# Editing a Nanobody Against a DUF192 Domain-Containing Protein

The target was a DUF192 domain-containing protein from Chloroflexota.

Target sequence: MPARWVTVYNAEGRPLARLRLCRSLACRGRGLMFRRALDEEDGLFFVFPRAGRWETAIHMFFVFFPIAAIWLDEEGRIVHAVEARPFRVYLPPRPARYLIEGSIRLLREAHVGEVWTWREDNGAS

Starting nanobody, numbered sequentially along the chain: QLQLVESGGGLVQAGGSMRLSCAASRNIRIYIMGWHRQAPGKQRELVAKILGEITDYADSVKGRFTISRDNTKNTVYLQMNSLKVEDTAVYYCAARLPLESEKYWGQGTQVTVSS

The predicted pose of the binder on its target:
């Protein structure tokens, strides 16, 4: 059964968030568009087919609230973390392979250079 | 559907300058906008791209070409200075949304640099 969720852990192994897995082109293009809000644990974990700066750029069109946008390289190292605001665009300063779009509270946890890990699951709580 | 129309091409002497324009049919603020070129017998190559205020250039044009945009006019520009004969090509405007693979292309504008 394909995984639908990802639990993200900080460098100390503490769980930070449970996010919906976002691999497909359609999911990545839609993102959080047309959502009214996030709770603290809601959001998306994007998986890109390859690492890149321009390949992992985002827009906040039809996303009507600020979110945390956290870019991770292939080893899970944070290369960029911002409060992404509506109707703006963002591009990481270094290549990323994964992107977390979630609650702005995650920014207090996200320090560039730290390595985060994750585990995919199929929705068993 | 996004439509792109290039203008400003023509004949110019080596060492000269030229500015290309690309008019978009709608707001381009969230698009990655770019210029590509294709010389006779060669493959199309990226020249420059822009998202927000962030730009990137092919090594062959760094320091000579500048990409810019005017979101109020939905227009992207390519300022080309110190032109060389090897810059002769058809120049194409391109647009892509972040996180999407589809590109929109203009029909191109010819730039010819004579020695």
């Amino acid at each position: 059964m394909p995984a639908r969720w990802v639990t993200v852990y900080n460098a100390e192994g503490r769980p930070l968030a449970r996010l919906r897995l976002c691999r497909s082109l359609a999911c990545r293009g839609r993102g959080l568009m047309f959502r009214r809000a996030l709770d603290e644990e809601d959001g998306l974990f994007f998986v890109f087919p390859r690492a890149g700066r321009w390949e992992t750029a985002i827009h906040m069109f039809f996303v009507f609230f600020p979110i945390a946008a956290i870019w991770l390289d292939e080893e899970g190292r944070i290369v960029h973390a911002v409060e992404a605001r509506p109707f703006r665009v963002y591009l990481p300063p270094r290549p990323a392979r994964y992107l977390i779009e979630g609650s702005i509270r995650l920014l207090r946890e996200a320090h560039v250079g730290e390595v985060w890990t994750w585990r995919e699951d199929n929705g068993a709580s | 559907q996004l439509q792109l129309v290039e203008s400003g091409g023509g004949l110019v002497q080596a060492g000269g300058s030229m500015r290309l324009s690309c008019a978009a049919s709608r707001n381009i603020r969230i698009y990655i906008m770019g210029w590509h070129r294709q010389a006779p017998g060669k493959q199309r190559e990226l020249v420059a791209k822009i998202l927000g205020e962030i730009t990137d250039y092919a090594d062959s044009v760094k320091g000579r070409f500048t990409i810019s945009r005017d979101n109020t006019k939905n227009t992207v520009y390519l300022q080309m200075n110190s032109l060389k004969v090897e810059d002769t090509a058809v120049y194409y405007c391109a647009a892509r949304l972040p996180l999407e693979s589809e590109k929109y292309w203009g029909q191109g504008t010819q730039v010819t640099v004579s020695s």

All structures and binding effects described here were predicted by computation rather than measured.

## Design 1: S101G

With S101G included, the binder was predicted to track its parent, the starting nanobody, closely. Ser101, in the third complementarity-determining region (CDR3), only grazed target Leu25, and glycine made no lasting contact. The serine apparently contributed little, and the edit was not kept.

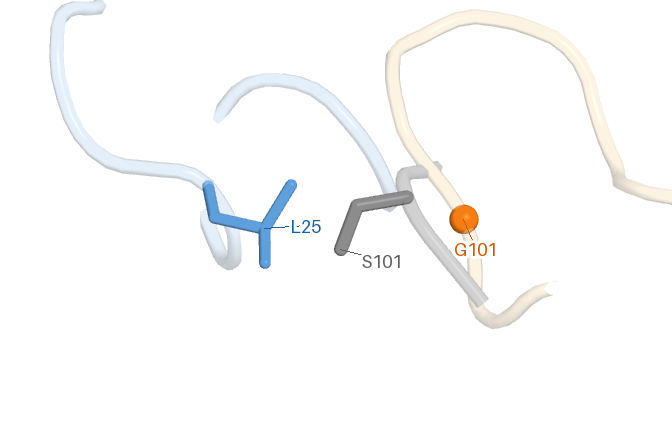
S101G near target Leu25, with the old side chain in gray, the new in orange and target residues in blue. In every panel, a dashed line is a polar contact in that particular model; the description keeps to bonds found in a majority of the models.

## Design 2: P98V

The binder carrying P98V outperformed the parent in predicted binding. In CDR3, Val98 packed against target Ala57, Ile58 and His59, just as proline had. Elsewhere, binder Ile30, Leu51 and Leu99 lost contact with target Val89, Leu91 and Thr56, respectively.

These contacts did not explain the gain, although removing the proline ring may have let the backbone settle more comfortably. This design became the parent.

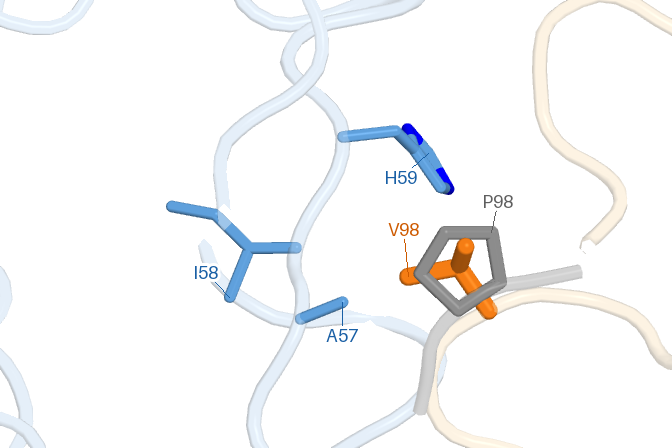
P98V beside target Ala57, Ile58 and His59.

## Design 3: I50Y

The predicted consequence of I50Y for complex formation was a large loss. Ile50, in CDR2, had only brushed target Trp54, yet the tyrosine variant could not be placed reliably on the target. The bulky ring may have disturbed the nanobody's own packing around CDR2. Ile50 was retained.

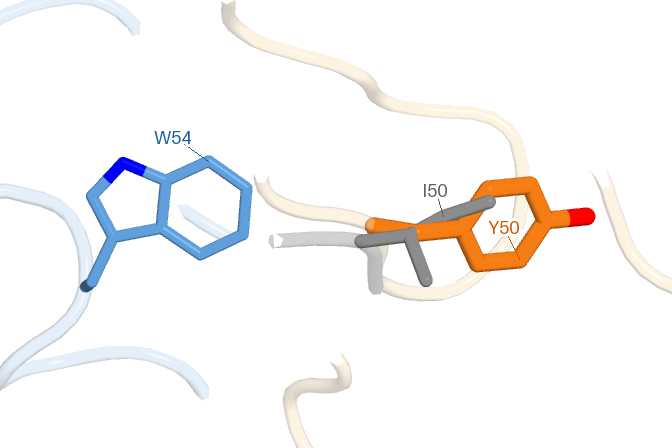
I50Y near target Trp54.

## Design 4: R29D and L51I

In silico, R29D and L51I together sharply lowered predicted affinity. In the parent, CDR1 Arg29 lay against target Phe61, and CDR2 Leu51 against target Trp54 and Val89. The variant had no convincing bound arrangement.

Aspartate reverses the charge and lacks arginine's long surface for covering a ring, while isoleucine branches closer to the backbone than leucine. Either edit, or both, could have caused the loss, and neither was kept.

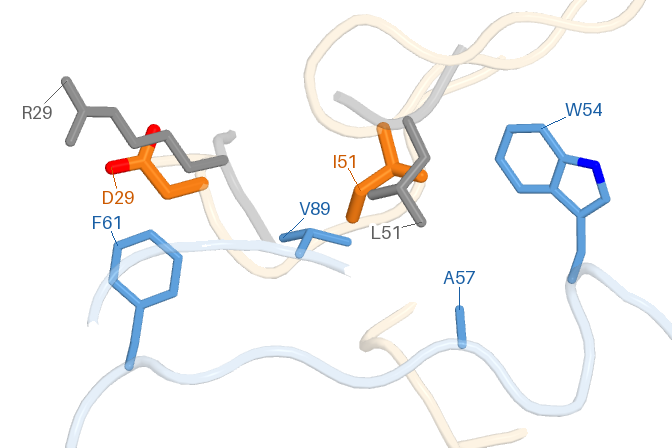
R29D and L51I with target Trp54, Ala57, Phe61 and Val89.

## Design 5: V98D

When V98D was introduced into the parent, predicted binding declined steeply. Binder Val98 had rested against target Ala57, Ile58 and His59, whereas aspartate yielded no dependable complex. Burying a carboxylate on this largely nonpolar patch probably meant stripping away its water with little compensation. Valine stayed.

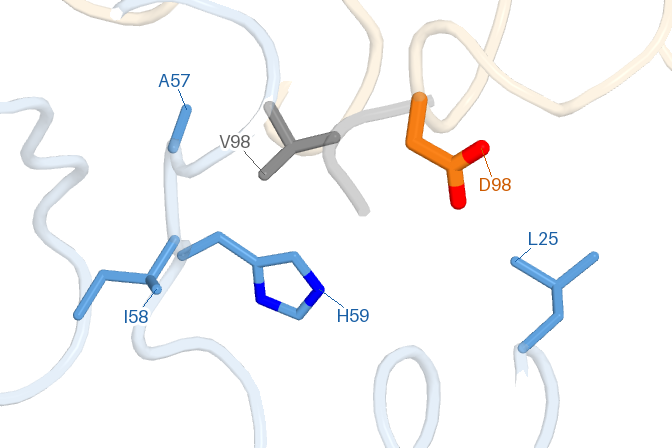
V98D with target Leu25, Ala57, Ile58 and His59.

## Design 6: E100L and S101D

Engineered into the parent together, E100L and S101D tightened predicted binding. Glu100 and Ser101 of CDR3 had each made only glancing contact with target Leu25. Now binder Leu100 packed against target Leu25 and Gly29, and binder Asp101 formed a salt bridge with target Arg28.

The pair seemed to suit this helical region by matching both its nonpolar surface and its positive charge, although their contributions could not be separated. Both edits were carried forward.

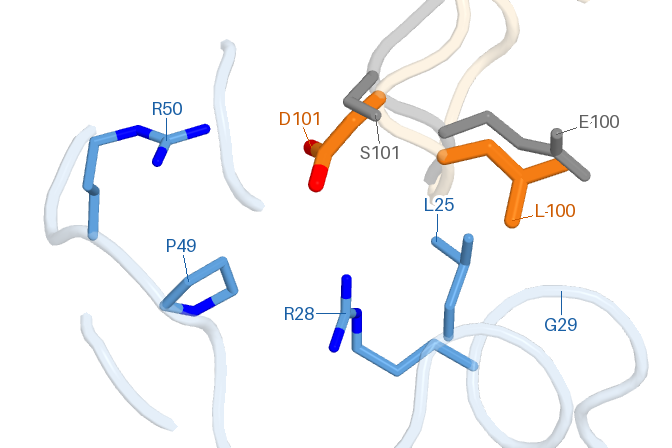
E100L and S101D with target Leu25, Arg28, Gly29, Pro49 and Arg50.

## Design 7: L51Q

With L51Q included, the binder was expected to fall far short of the parent. CDR2 Leu51 had packed against target Trp54 and Val89, and the glutamine variant found no reliable position on the target. Glutamine is close to leucine in size, so its polar amide was the likelier mismatch with these hydrophobic neighbors. Leucine was retained.

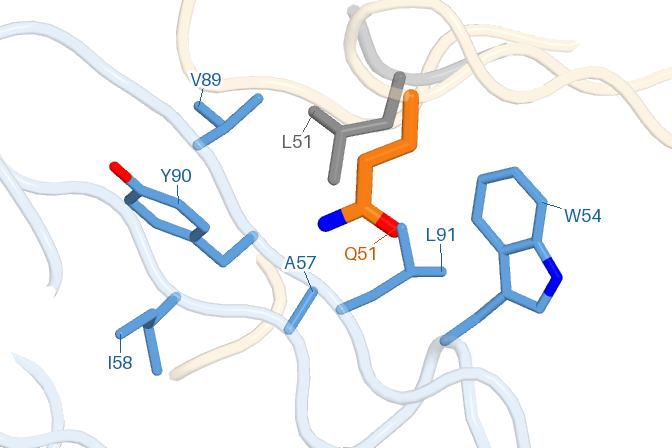
L51Q, overlaid on the parent's bound position, with target residues including Trp54, Val89 and Leu91.

## Design 8: L97R

The binder carrying L97R surpassed the parent in modelled binding. Leu97, in CDR3, had made no persistent target contact, whereas arginine formed a hydrogen bond to the backbone of target Gly29. Binder Leu99 also gained a backbone hydrogen bond to target Arg28, although it lost target Ile58, and binder Val98 lost target Ala57.

Arginine's reach and hydrogen-bond donors plausibly anchored the loop to the helix, outweighing the lost packing. This design became the parent.

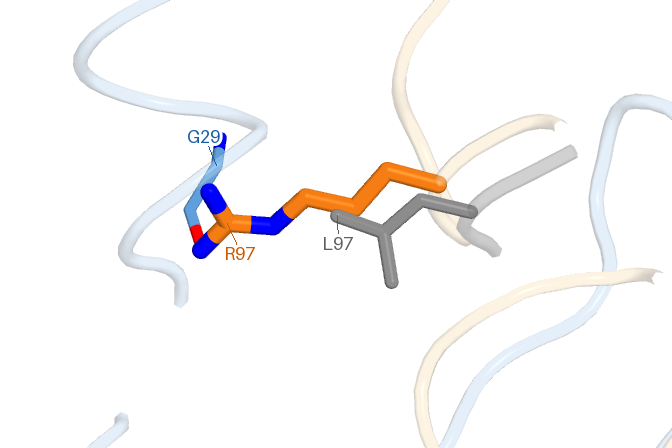
L97R beside target Gly29.

## Design 9: I54L

For predicted complex formation, I54L made essentially no difference. CDR2 Ile54 had packed against target Trp54 and Leu91, while leucine lay against target Val89, Tyr90 and Leu91. Binder Ile30 also picked up target Phe62, and binder Leu99 picked up target Thr56 and Ile58. One hydrophobic arrangement apparently served as well as the other, so added contacts did not guarantee a gain. The parent was unchanged.

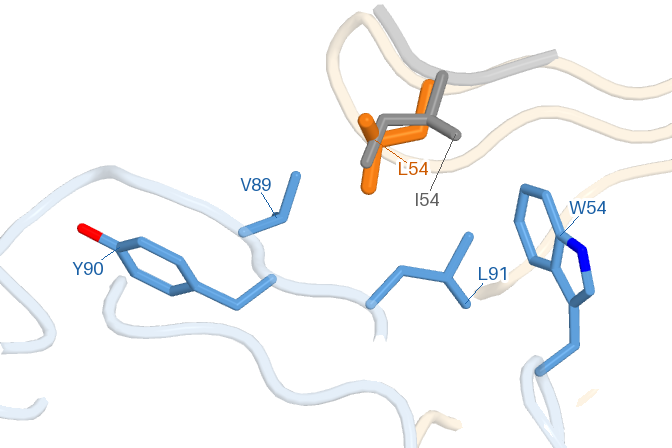
Binder edit I54L with target Trp54, Val89, Tyr90 and Leu91.

## Design 10: R96M

In silico, R96M lowered the expected affinity. Arg96, in CDR3, had hydrogen-bonded to the backbone of target Trp54. Methionine, whose side chain cannot donate such a bond, made no stable contact. Binder Leu99 regained target Ile58, but this seemingly did not compensate. Arg96 was retained.

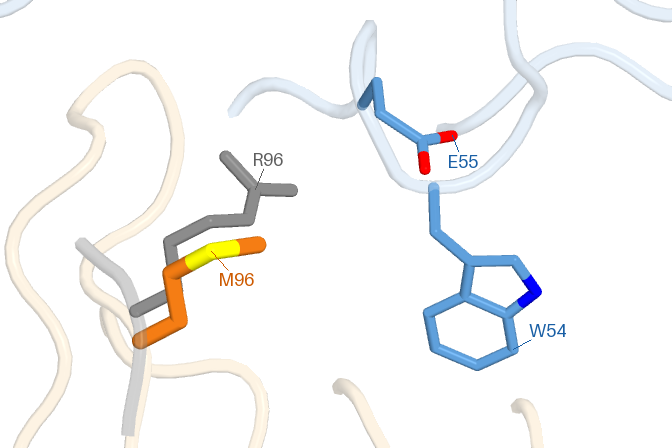
R96M near target Trp54 and Glu55.

## Design 11: K49M

When K49M was introduced, computed binding fell sharply. CDR2 Lys49 had lain against target Trp54, and the variant gave no trustworthy complex. Methionine preserves much of lysine's length and nonpolar surface, which suggested that the charged amino group mattered, perhaps through a cation–π interaction with the indole ring. The edit was discarded.

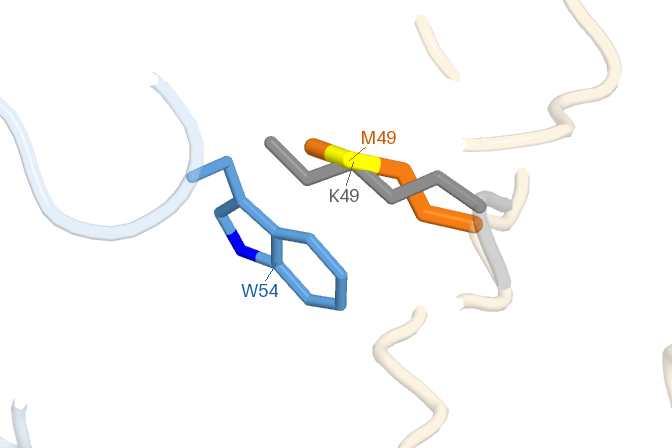
K49M beside target Trp54.

## Design 12: I30Y

Engineered into the parent, I30Y loosened predicted binding. In CDR1, Tyr30 met target His59 and Phe61 just as isoleucine had, while binder Val98 regained target Ala57 and binder Leu99 regained target Ile58. The contacts did not account for the decline, though the larger, more polar ring may have fitted less well. Ile30 stayed.

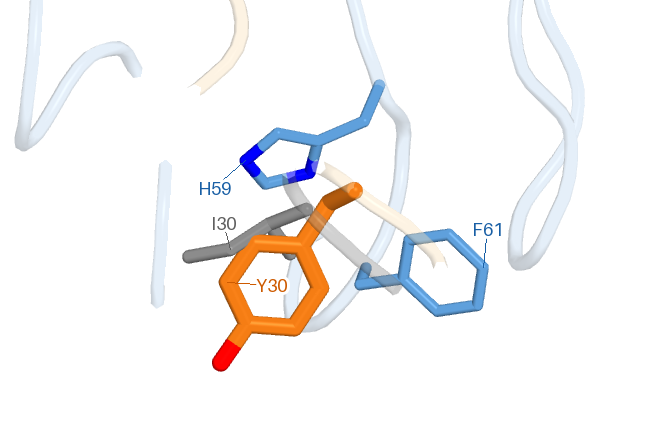
I30Y with target His59 and Phe61.

## Design 13: K49S

With K49S included, the binder was predicted to underperform the parent by a wide margin. Ser49 in CDR2 still packed against target Trp54, but binder Ile30 lost target Phe61, while binder Leu99 gained target Ile58.

Contact with the tryptophan was apparently insufficient. Neither nonpolar methionine nor small, polar serine could replace lysine, which pointed to a need for a positive charge on a long side chain. Lys49 was retained.

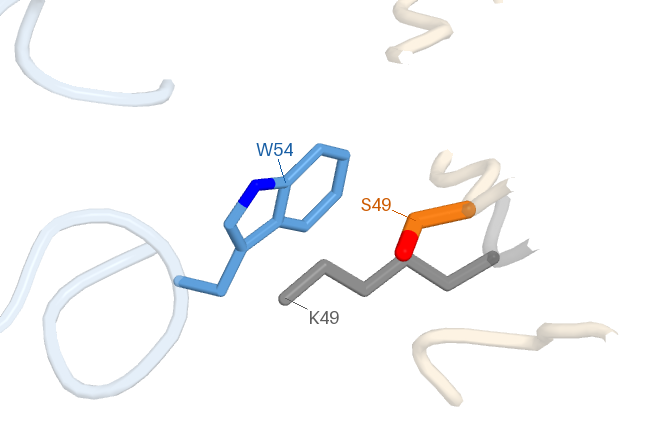
K49S beside target Trp54.

## Design 14: T55I

The binder carrying T55I roughly matched the parent in predicted binding. At this CDR2 position, threonine and isoleucine both merely skimmed target Trp54, so the added hydrophobic surface probably had little to cover. The edit was not adopted.

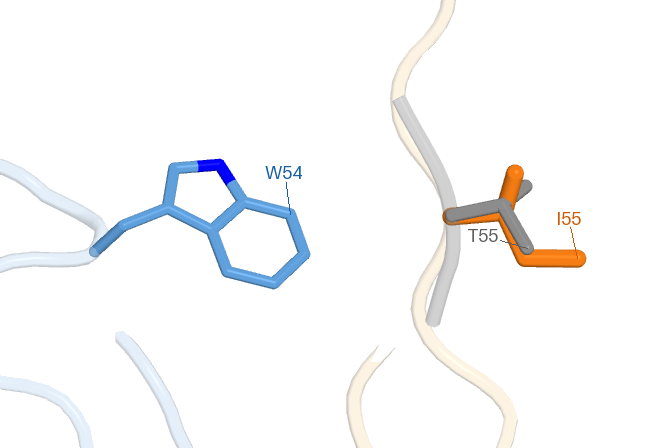
T55I near target Trp54.

## Design 15: V98T

The computed consequence of V98T for complex formation was a loss. CDR3 Val98 had packed against target Ile58 and His59, whereas threonine only lightly touched target Ala57 and His59. Binder Leu99 gained target Thr56 and Ile58.

Threonine has nearly valine's shape but swaps a methyl for a hydroxyl. The result therefore suggested a penalty for polarity, milder than that seen with aspartate. Valine stayed.

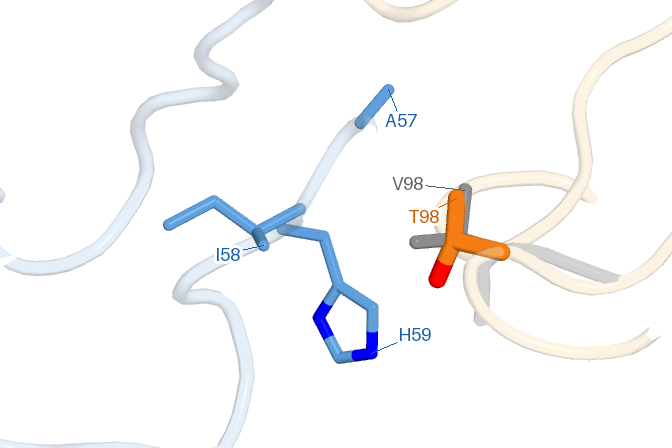
V98T with target Ala57, Ile58 and His59.

## Design 16: L99R

In silico, L99R raised predicted affinity. CDR3 Leu99 had packed against target Arg28, Phe46 and Phe48 and made a backbone hydrogen bond to that arginine. Binder Arg99 preserved all of this and added side-chain hydrogen bonds to the backbone of target Arg28 and Gly29.

Its aliphatic stem apparently did leucine's job while its guanidinium group reached the helix carbonyls. This design became the parent.

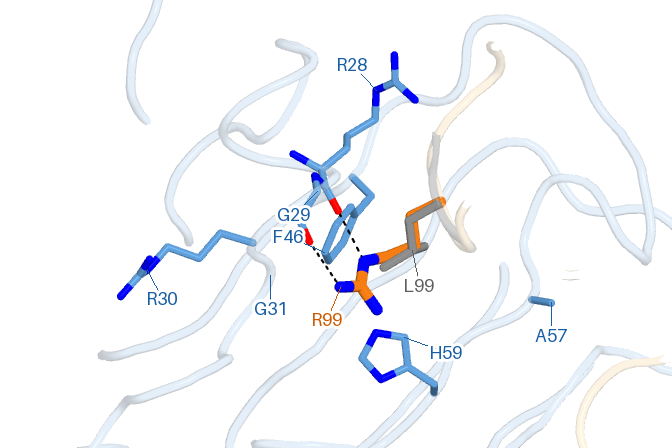
L99R with target residues including Arg28, Gly29, Arg30, Gly31 and Phe46.

## Design 17: V98W

When V98W was introduced, predicted binding declined severely. Binder Val98 had fitted against target Ile58 and His59, but the tryptophan variant had no credible bound orientation. Hydrophobicity alone seemed insufficient at this CDR3 site, where an indole was probably too large. The edit was discarded.

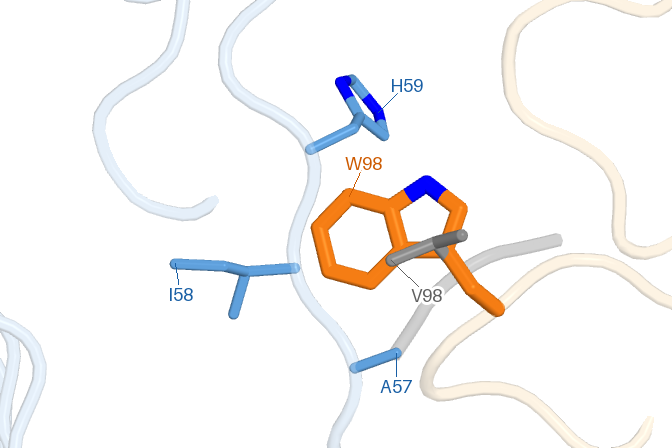
V98W with target Ala57, Ile58 and His59.

## The final design: L97R, P98V, L99R, E100L and S101D

Design 16 was the best overall, with a confidently modelled interface and far better predicted binding than the starting nanobody. All of its edits lay in CDR3.

Final sequence: QLQLVESGGGLVQAGGSMRLSCAASRNIRIYIMGWHRQAPGKQRELVAKILGEITDYADSVKGRFTISRDNTKNTVYLQMNSLKVEDTAVYYCAARRVRLDEKYWGQGTQVTVSS

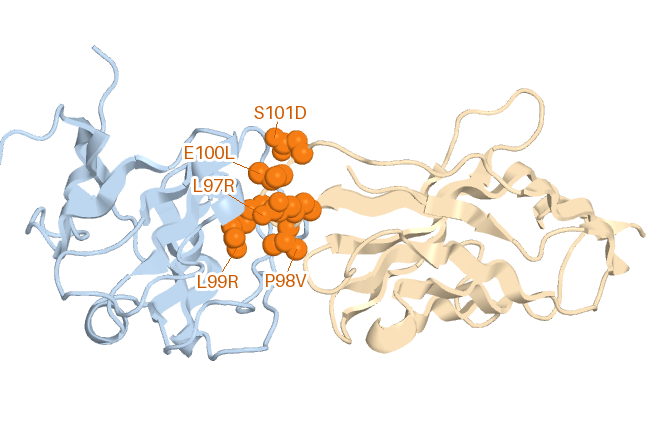
The final complex, with the target in pale blue, the binder in pale orange and side chains that differ from the start as orange spheres.

## What the predictions favored

Along the target helix containing Leu25, Arg28 and Gly29, the predictions favored long hydrogen-bond donors that reached the backbone. Binder Arg97 and Arg99 filled this role, with Arg99 also covering target Phe46 and Phe48. Nonpolar Leu100 and acidic Asp101 of the binder were favored as a pair, the former lying on the helix and the latter bridging to target Arg28.

Around target Ile58, His59 and Phe61, compact aliphatic side chains fared best, namely binder Val98 and Ile30. Target Trp54 appeared to call for binder Lys49 against its ring and binder Arg96 at its backbone, with binder Ile32, Ile54 and Asp56 also in contact. Nearby, target Val89 was best served by the binder's hydrophobic Leu51.

In the binder, the predictions argued against polar, charged or bulky residues at 98, tyrosine at 30 or 50, glutamine at 51, the R29D and L51I combination, and removal of the basic side chains at 49 and 96. Leucine at 54 and isoleucine at 55 were tolerated but brought no predicted advantage.